# Shaping an antibody against a DUF2442 protein

An aspartate in a surface loop, offering both its carboxylate and its backbone for hydrogen bonds, marks this site on a DUF2442 domain-containing protein from Verrucomicrobiales. The binder is an antibody Fv. All structures and binding outcomes here are computed, not measured.

Target: MSTTLDTTQPTLQDCEVACLRVTEDFRLSLRFRDGLVAELDFRDDLAEDHGPMSEPLRDPAYFAQVAIEDGVLVWPHGYDIDPVTLHTWARQGYIA

Starting design: VH: EVQLVQSGAEVKKPGSSVKVSCKASGYTFTLYFIHWVRQAPGQGLEWIGYINTYDGNTKYAQKFQGRVTLTSDKSTSTAYMELSSLRSEDTAVYYCARYRSYSIYRQVWGQGTTVTVSS VL: DIQMTQSPSSLSASVGDRVTITCRASEHISNKLSWYQQKPGKVPKLLIYNVAYLIEGVPSRFSGSGSGTDFTLTISSLQPEDVATYYCQHYDSHSWTFGQGTRLEIK

In silico complex, binder last:
């Protein structure tokens, strides 16, 4: 019987995105500075109403313009995703 | 190097207006909001508002609604704060700061602009 | 608007003391609460992000905790370089509210 203790939360530096690739419409492959690798599907999350800043991301061609700046995912109009939140989603394997 | 450089000190009479500039360099101007904060002598930090440098949308703290106007100019990467109907209570150091839209770390602050309102 | 009230307004403590500064929100807020340090003549510096996440380079003697309406900044062993004014901040959707500040001195 294995026993696992993990009481250490990731640091802000751990949550920085090192690599990013758009794999399909609304899908991102991510590697974080702590080595975590995940693929996240944003389709269902973007269908929800998150206010006007998120609306442009519903166009797949625009969604694909995402970039990394200082370890944070950003879009050309200034929308970003909190890197701690993104890392949490990546670790659990889905957006909640 | 990421920098925000603000215009120089101002001395104003009550009832007049002041316009402070905040020149950004070293990054893509439209990817970050510009926030304005002031600090009266010996007092705490007071948020004034922000401008979305991409589309020009603004939000003001209730206290300043009707007296403050935030603008920006993409072509010069410069943000402006104009405060009208000045009172002696408006004497403060005024800061600009860049922040992302949803995350607040990776902040850069301007050096501050002293505005003195006296008769 | 949400109001943030800090306690105490000022305090003096000795090197090595455990220091606790509190921040109370006027209503329940999310974990979008941060702490700033401002040394005399300097611009504010972010110490703690989202209640408990230390910014890179911030000494481990600083910690943050809390939820709902009550939040705490703790310095486990006060050092001379910690003399500053400390502010809590709440933000949502790009709006900011600062607490009134707590001035910390060494005695």
């Amino acid at each position: 019987m294995s026993t696992t203790l993990d009481t250490t939360q990731p640091t802000l530096q751990d949550c920085e995105v090192a690599c990013l690739r758009v794999t399909e419409d609304f899908r991102l492959s991510l590697r974080f500075r702590d080595g975590l690798v995940a693929e996240l599907d944003f389709r269902d999350d973007l269908a929800e109403d998150h206010g006007p800043m998120s609306e442009p991301l519903r166009d797949p061609a625009y969604f694909a313009q995402v970039a990394i700046e200082d370890g944070v995912l950003v879009w050309p109009h200034g929308y970003d995703i909190d890197p701690v939140t993104l890392h949490t989603w990546a670790r659990q394997g889905y957006i909640a | 190097e990421v920098q925000l450089v603000q215009s120089g000190a101002e001395v104003k009479k009550p009832g007049s207006s002041v316009k402070v500039s905040c020149k950004a360099s070293g990054y893509t101007f439209t990817l970050y909001f510009i926030h304005w904060v002031r600090q009266a002598p010996g007092q705490g930090l007071e948020w004034i508002g922000y401008i979305n440098t991409y589309d020009g949308n603004t939000k003001y703290a209730q206290k300043f609604q009707g007296r403050v106007t935030l603008t920006s100019d993409k072509s010069t990467s410069t943000a402006y704060m104009e405060l009208s109907s000045l009172r002696s209570e408006d004497t403060a150091v005024y800061y600009c700061a860049r922040y992302r839209s949803y995350s607040i770390y990776r902040q850069v602050w301007g050096q501050g602009t002293t505005v003195t309102v006296s008769s | 608007d949400i109001q943030m009230t800090q306690s105490p307004s000022s305090l003096s403590a000795s090197v090595g003391d455990r220091v606790t500064i509190t921040c109370r929100a006027s209503e329940h807020i999310s974990n979008k609460l941060s702490w700033y340090q401002q040394k005399p003549g300097k611009v504010p510096k972010l110490l703690i992000y989202n209640v408990a996440y230390l910014i890179e380079g911030v000494p481990s003697r600083f910690s943050g905790s809390g939820s709902g309406t009550d939040f705490t900044l703790t310095i486990s062993s006060l050092q001379p370089e910690d003399v500053a004014t400390y502010y809590c901040q709440h933000y949502d959707s790009h709006s900011w509210t600062f607490g009134q500040g707590t001035r910390l001195e060494i005695k």

Numbering runs sequentially along each chain. The aspartate is target D80, which faces the antibody's CDR-H3 loop.

## Trial 1: heavy-chain R106V, light-chain Y49A

Q: Do these changes sacrifice predicted binding strength?

A: Yes, a great deal. In the starting design, heavy-chain R106 forms a salt bridge with target E16, while light-chain framework residue Y49 lies against target L12 and V84 and hydrogen-bonds to D82. Small nonpolar replacements cannot supply those polar contacts, which may be why no reliable complex is predicted.

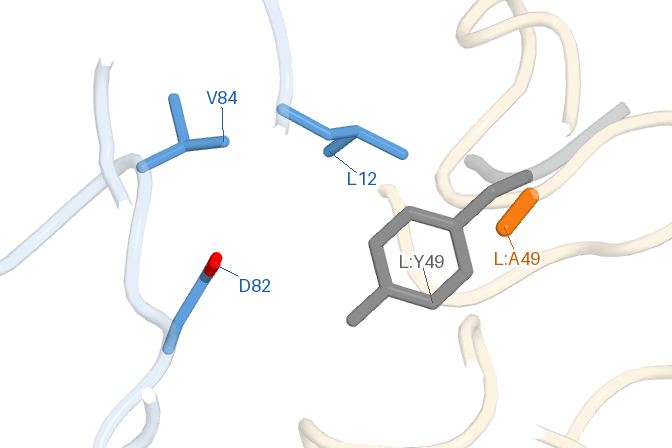
Light-chain Y49A, old side chain gray and new orange, with target L12, D82 and V84 in blue. Each close-up shows one of several predicted models, with close polar atoms joined by dashes; the text follows the consensus of the predictions, so the two can differ.

## Trial 2: heavy-chain Y32L, Y54K, R100I

Q: Is the binder improved by these changes?

A: It appears not; predicted binding worsens sharply, with no dependable pose. Originally, heavy-chain R100 pairs with target E69 and lies across V72, V74 and D80. Heavy-chain Y54 rests on target P76 and H77, and heavy-chain Y32 grazes target E69 and D70. Losing the salt bridge is a plausible cause, though no change is isolated.

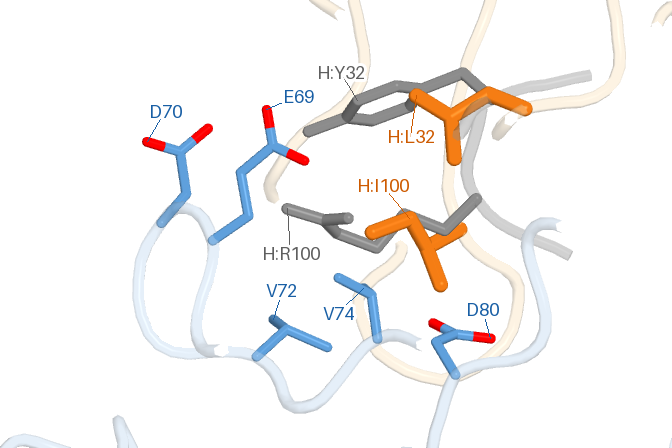
Heavy-chain R100I and Y32L, overlaid on the earlier pose, with target E69, D70, V72, V74 and D80.

## Trial 3: light-chain E56P

Q: With this change, is binding tightened or loosened?

A: Greatly loosened, by the look of the prediction, which yields no trustworthy complex. Light-chain E56 only brushes target Q13, so contacts do not explain this. Proline may strain the CDR-L2 backbone.

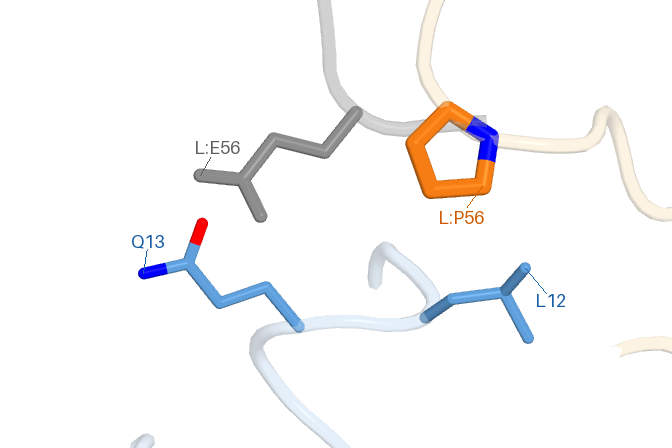
Light-chain E56P with target L12 and Q13.

## Trial 4: heavy-chain Y27L, S103G, R106Q

Q: Do these changes cost binding strength?

A: Yes, predicted strength falls steeply, and the pose becomes uncertain. Glycine removes the heavy-chain S103 hydroxyl that bonds to target D80, and glutamine lacks the charge that pairs heavy-chain R106 with target E16. These losses probably outweigh heavy-chain Y27's faint contact with target E69.

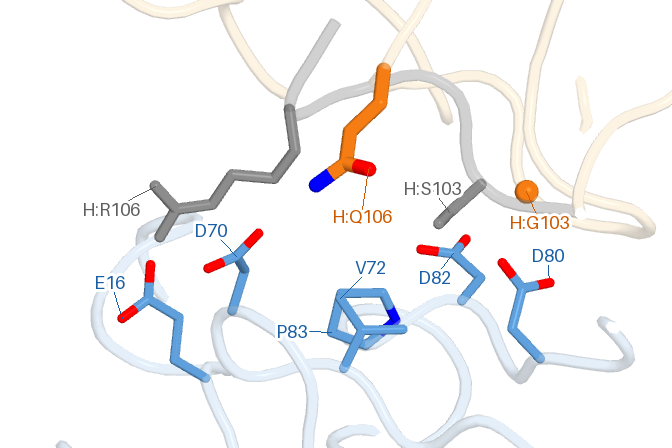
Heavy-chain S103G and R106Q with target E16, D70, D80 and D82.

## Trial 5: heavy-chain L31H, R100N, S101Y

Q: Does the binder benefit from these changes?

A: Apparently not; modelled binding is far worse, without a credible pose. Heavy-chain L31 originally rests on target P76. Asparagine cannot reproduce heavy-chain R100's salt bridge to target E69, and tyrosine may be too large where heavy-chain S101 bonds to target G78 and D80. The starting design remains the best design so far.

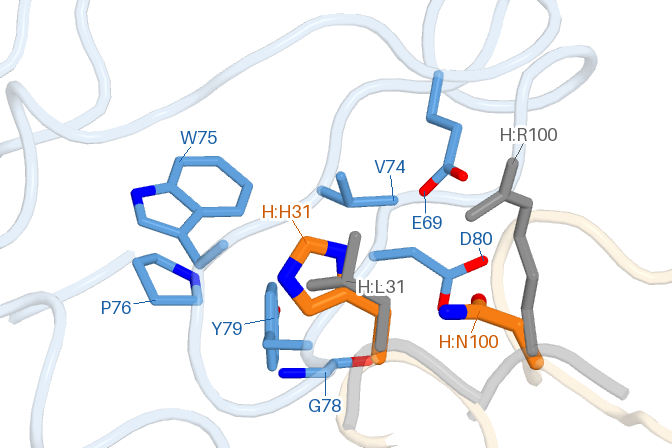
Heavy-chain R100N and L31H, overlaid on the earlier pose, with target E69, V74, P76 and D80.

## Trial 6: heavy-chain Y102H

Q: Does this change tighten or loosen binding?

A: It tightens predicted binding greatly. Like tyrosine, this CDR-H3 histidine sits against target Y79 and bonds through its backbone to D80. It adds hydrogen bonds to that aspartate's side chain and backbone, probably because its compact ring places nitrogen donors within reach. Although heavy-chain R100 and S101 lose bonds to the target backbone at E69 and G78, the change is kept.

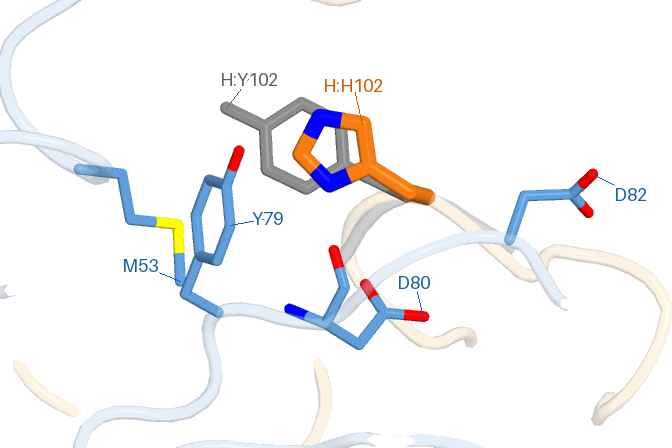
Heavy-chain Y102H with target M53, Y79, D80 and D82.

## Trial 7: heavy-chain F33H, S101I, light-chain N31D

Q: Do these changes sacrifice binding strength?

A: No, predicted strength improves, and all three carry forward. Heavy-chain position 33 loses its contact with target M53. Heavy-chain I101 still touches that methionine but gives up serine's bonds to target D80. Light-chain position 31 has no steady contact before or after. Isoleucine may suit the nonpolar methionine, but the contacts do not establish why the combination helps.

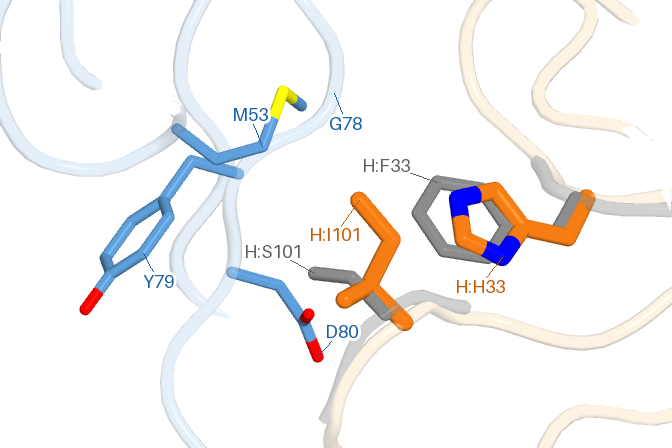
Heavy-chain S101I and F33H with target M53, G78, Y79 and D80.

## Trial 8: heavy-chain S103G

Q: Is the binder improved by this change alone?

A: It appears not; computed binding is much worse, with no reliable pose. In the best design so far, this serine touches target V72 and hydrogen-bonds to D80 and the I81 backbone. Glycine lacks the hydroxyl and may also make CDR-H3 too flexible.

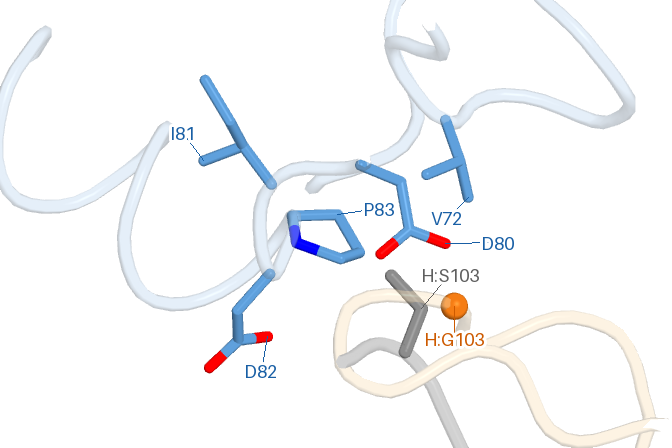
Heavy-chain S103G with target V72, D80, I81, D82 and P83.

## Trial 9: heavy-chain L31F, Y32S, Y105I

Q: With these changes, is binding tightened or loosened?

A: Much loosened, according to the model. Heavy-chain F31 gains packing against target E69, V74 and P76, heavy-chain I105 retains contact with target L12 and P83, and heavy-chain R98 gains salt bridges. However, the removed tyrosines take with them hydrogen bonds to target E69 and E16, and heavy-chain S103 loses its hold on target V72 and I81. The gains seemingly cannot compensate.

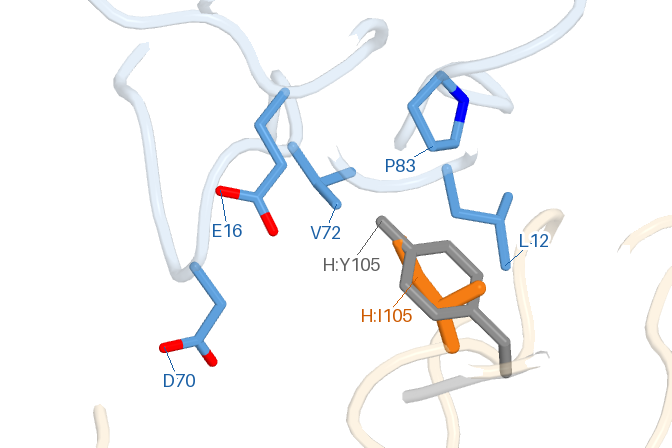
Heavy-chain Y105I with target L12, E16, V72 and P83.

## Trial 10: light-chain V51T

Q: Does this change sacrifice binding strength?

A: No, predicted strength is roughly preserved. Neither valine nor the similarly shaped threonine steadily contacts the target from this CDR-L2 position. The change is not kept.

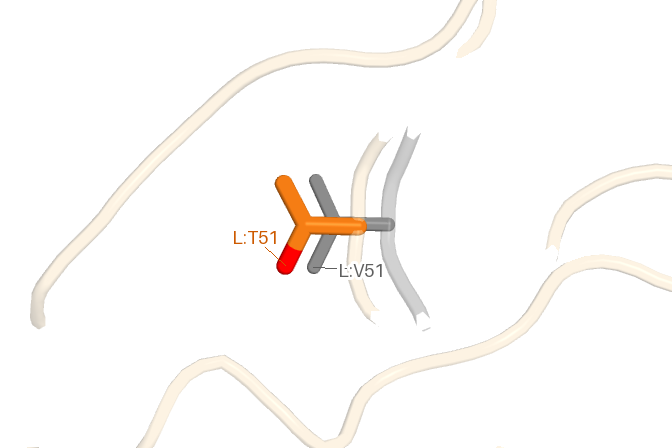
Light-chain V51T, with no target residue near enough to draw.

## Trial 11: heavy-chain N52S, D55N, I101S

Q: Do these changes improve the binder?

A: It seems not; predicted binding worsens greatly. Serine at heavy-chain 101 regains a bond to target D80 but loses contact with M53, and heavy-chain S103 loses its bond to target I81. This hints that nonpolar packing is preferable at heavy-chain 101, although the two CDR-H2 changes, at positions with little or no target contact, may contribute.

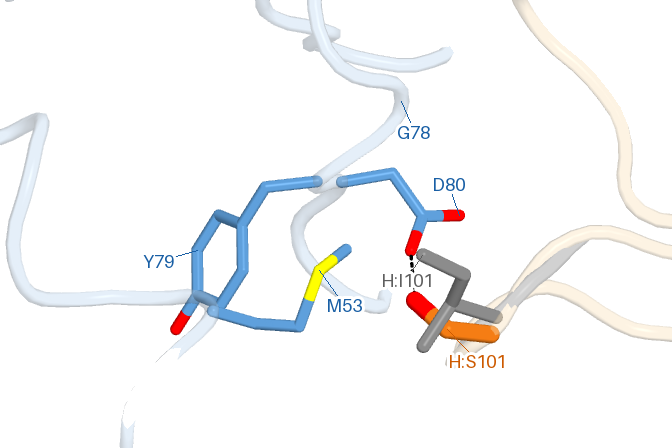
Heavy-chain I101S with target M53, G78, Y79 and D80.

## Trial 12: heavy-chain H102R, light-chain Y49T, I55L

Q: Is binding tightened or loosened by these changes?

A: Sharply loosened, by the look of the model. Heavy-chain R102 bonds to target Y79 but loses histidine's side-chain bonds to D80. Light-chain T49 keeps contact with target L12 but no longer reaches D82. Light-chain L55 settles against target L12, and light-chain K32 gains a salt bridge to target D82, apparently without replacing the lost hydrogen bonds.

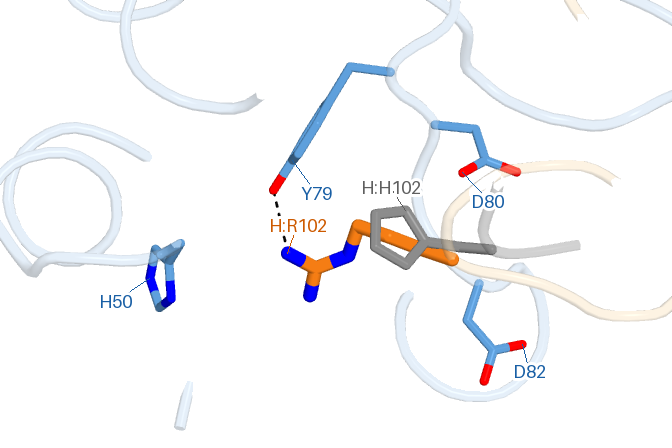
Heavy-chain H102R with target H50, Y79, D80 and D82.

## Trial 13: heavy-chain Y32T, light-chain L54M

Q: Do these changes give up binding strength?

A: Yes, predicted strength drops. Light-chain L54 only grazes target L12, whereas methionine there contacts target Q9 and T11 and forms backbone bonds with P10 and L12. Heavy-chain T32, however, loses tyrosine's hydrogen bond to target E69, probably for lack of reach. Either change could be responsible.

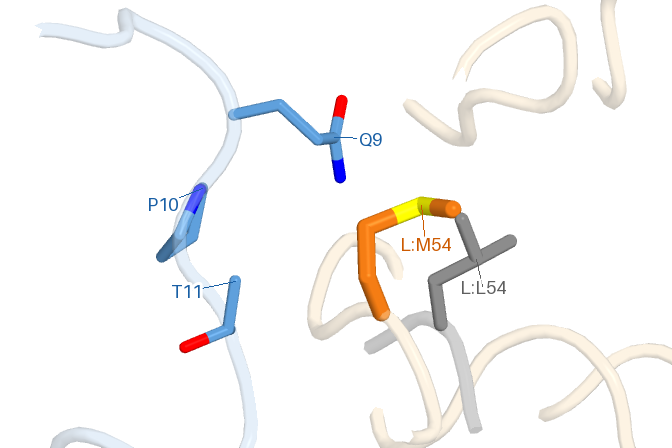
Light-chain L54M with target Q9, P10 and T11.

## Trial 14: light-chain L54W

Q: Is the binder improved by this change?

A: It appears not; modelled binding worsens. Tryptophan adds packing against target T11 and a backbone bond with L12, but heavy-chain S103 loses its bond to target I81. Extra bulk in CDR-L2 may shift the antibody away from its preferred CDR-H3 fit.

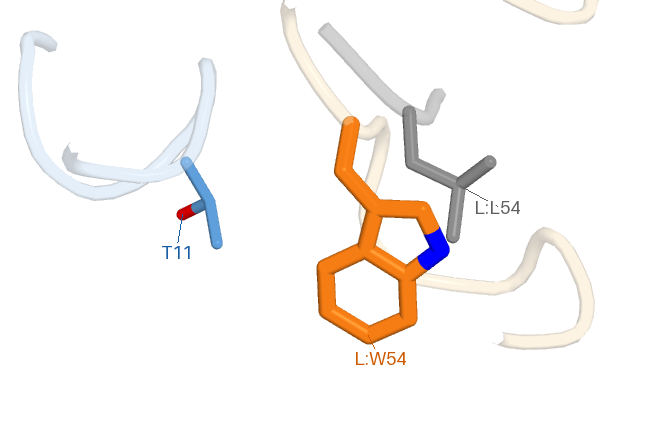
Light-chain L54W with target T11.

## Trial 15: light-chain Y91F, S95P

Q: With these changes, is binding tightened or loosened?

A: Tightened, the prediction suggests, and both are kept. Neither CDR-L3 position steadily touches the target before or after, though light-chain Y53 gains contact with target T11. Any benefit is probably indirect, perhaps through loop shape or stiffness.

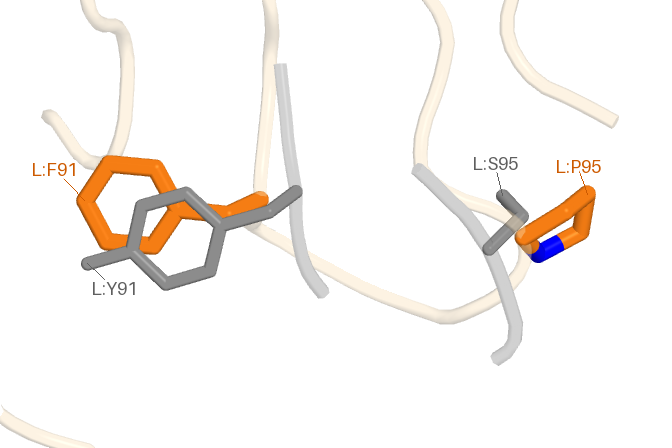
Light-chain Y91F and S95P, with no target residue near enough to draw.

## What this target wants

The overall best design carries heavy-chain F33H, S101I and Y102H with light-chain N31D, Y91F and S95P. It is predicted to bind far better than the start.

Final design: VH: EVQLVQSGAEVKKPGSSVKVSCKASGYTFTLYHIHWVRQAPGQGLEWIGYINTYDGNTKYAQKFQGRVTLTSDKSTSTAYMELSSLRSEDTAVYYCARYRIHSIYRQVWGQGTTVTVSS VL: DIQMTQSPSSLSASVGDRVTITCRASEHISDKLSWYQQKPGKVPKLLIYNVAYLIEGVPSRFSGSGSGTDFTLTISSLQPEDVATYYCQHFDSHPWTFGQGTRLEIK

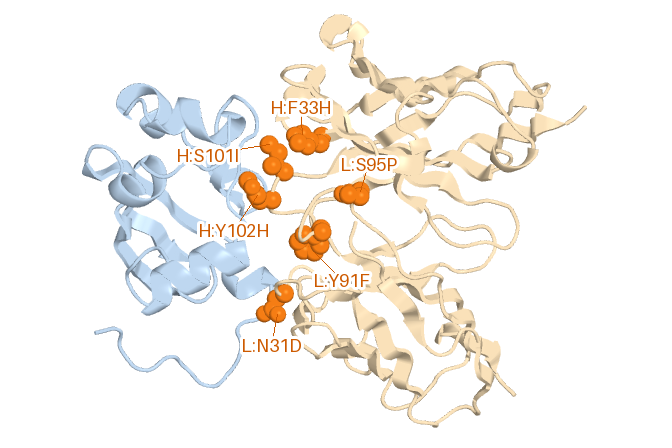
The final complex, target pale blue and binder pale orange, with changed side chains as orange spheres.

The predictions favor a CDR-H3 that surrounds target D80 with hydrogen bonds. Histidine at heavy-chain 102 and serine at 103 have the clearest support, since each position is tested alone. Combined changes suggest keeping heavy-chain arginines at 100 and 106 for target E69 and E16, and nonpolar isoleucine at heavy-chain 101.

Tyrosines appear useful where their hydroxyls can reach acids: heavy-chain Y32 for target E69, heavy-chain Y105 for target E16, and light-chain Y49 for target D82. Heavy-chain L31 and Y54 add packing at target H77, as light-chain Y53 does around target L12 and V84.

The predictions disfavor glycine at heavy-chain 103, proline at light-chain 56, tryptophan at light-chain 54, and combinations that trade these hydrogen bonds for more contact elsewhere.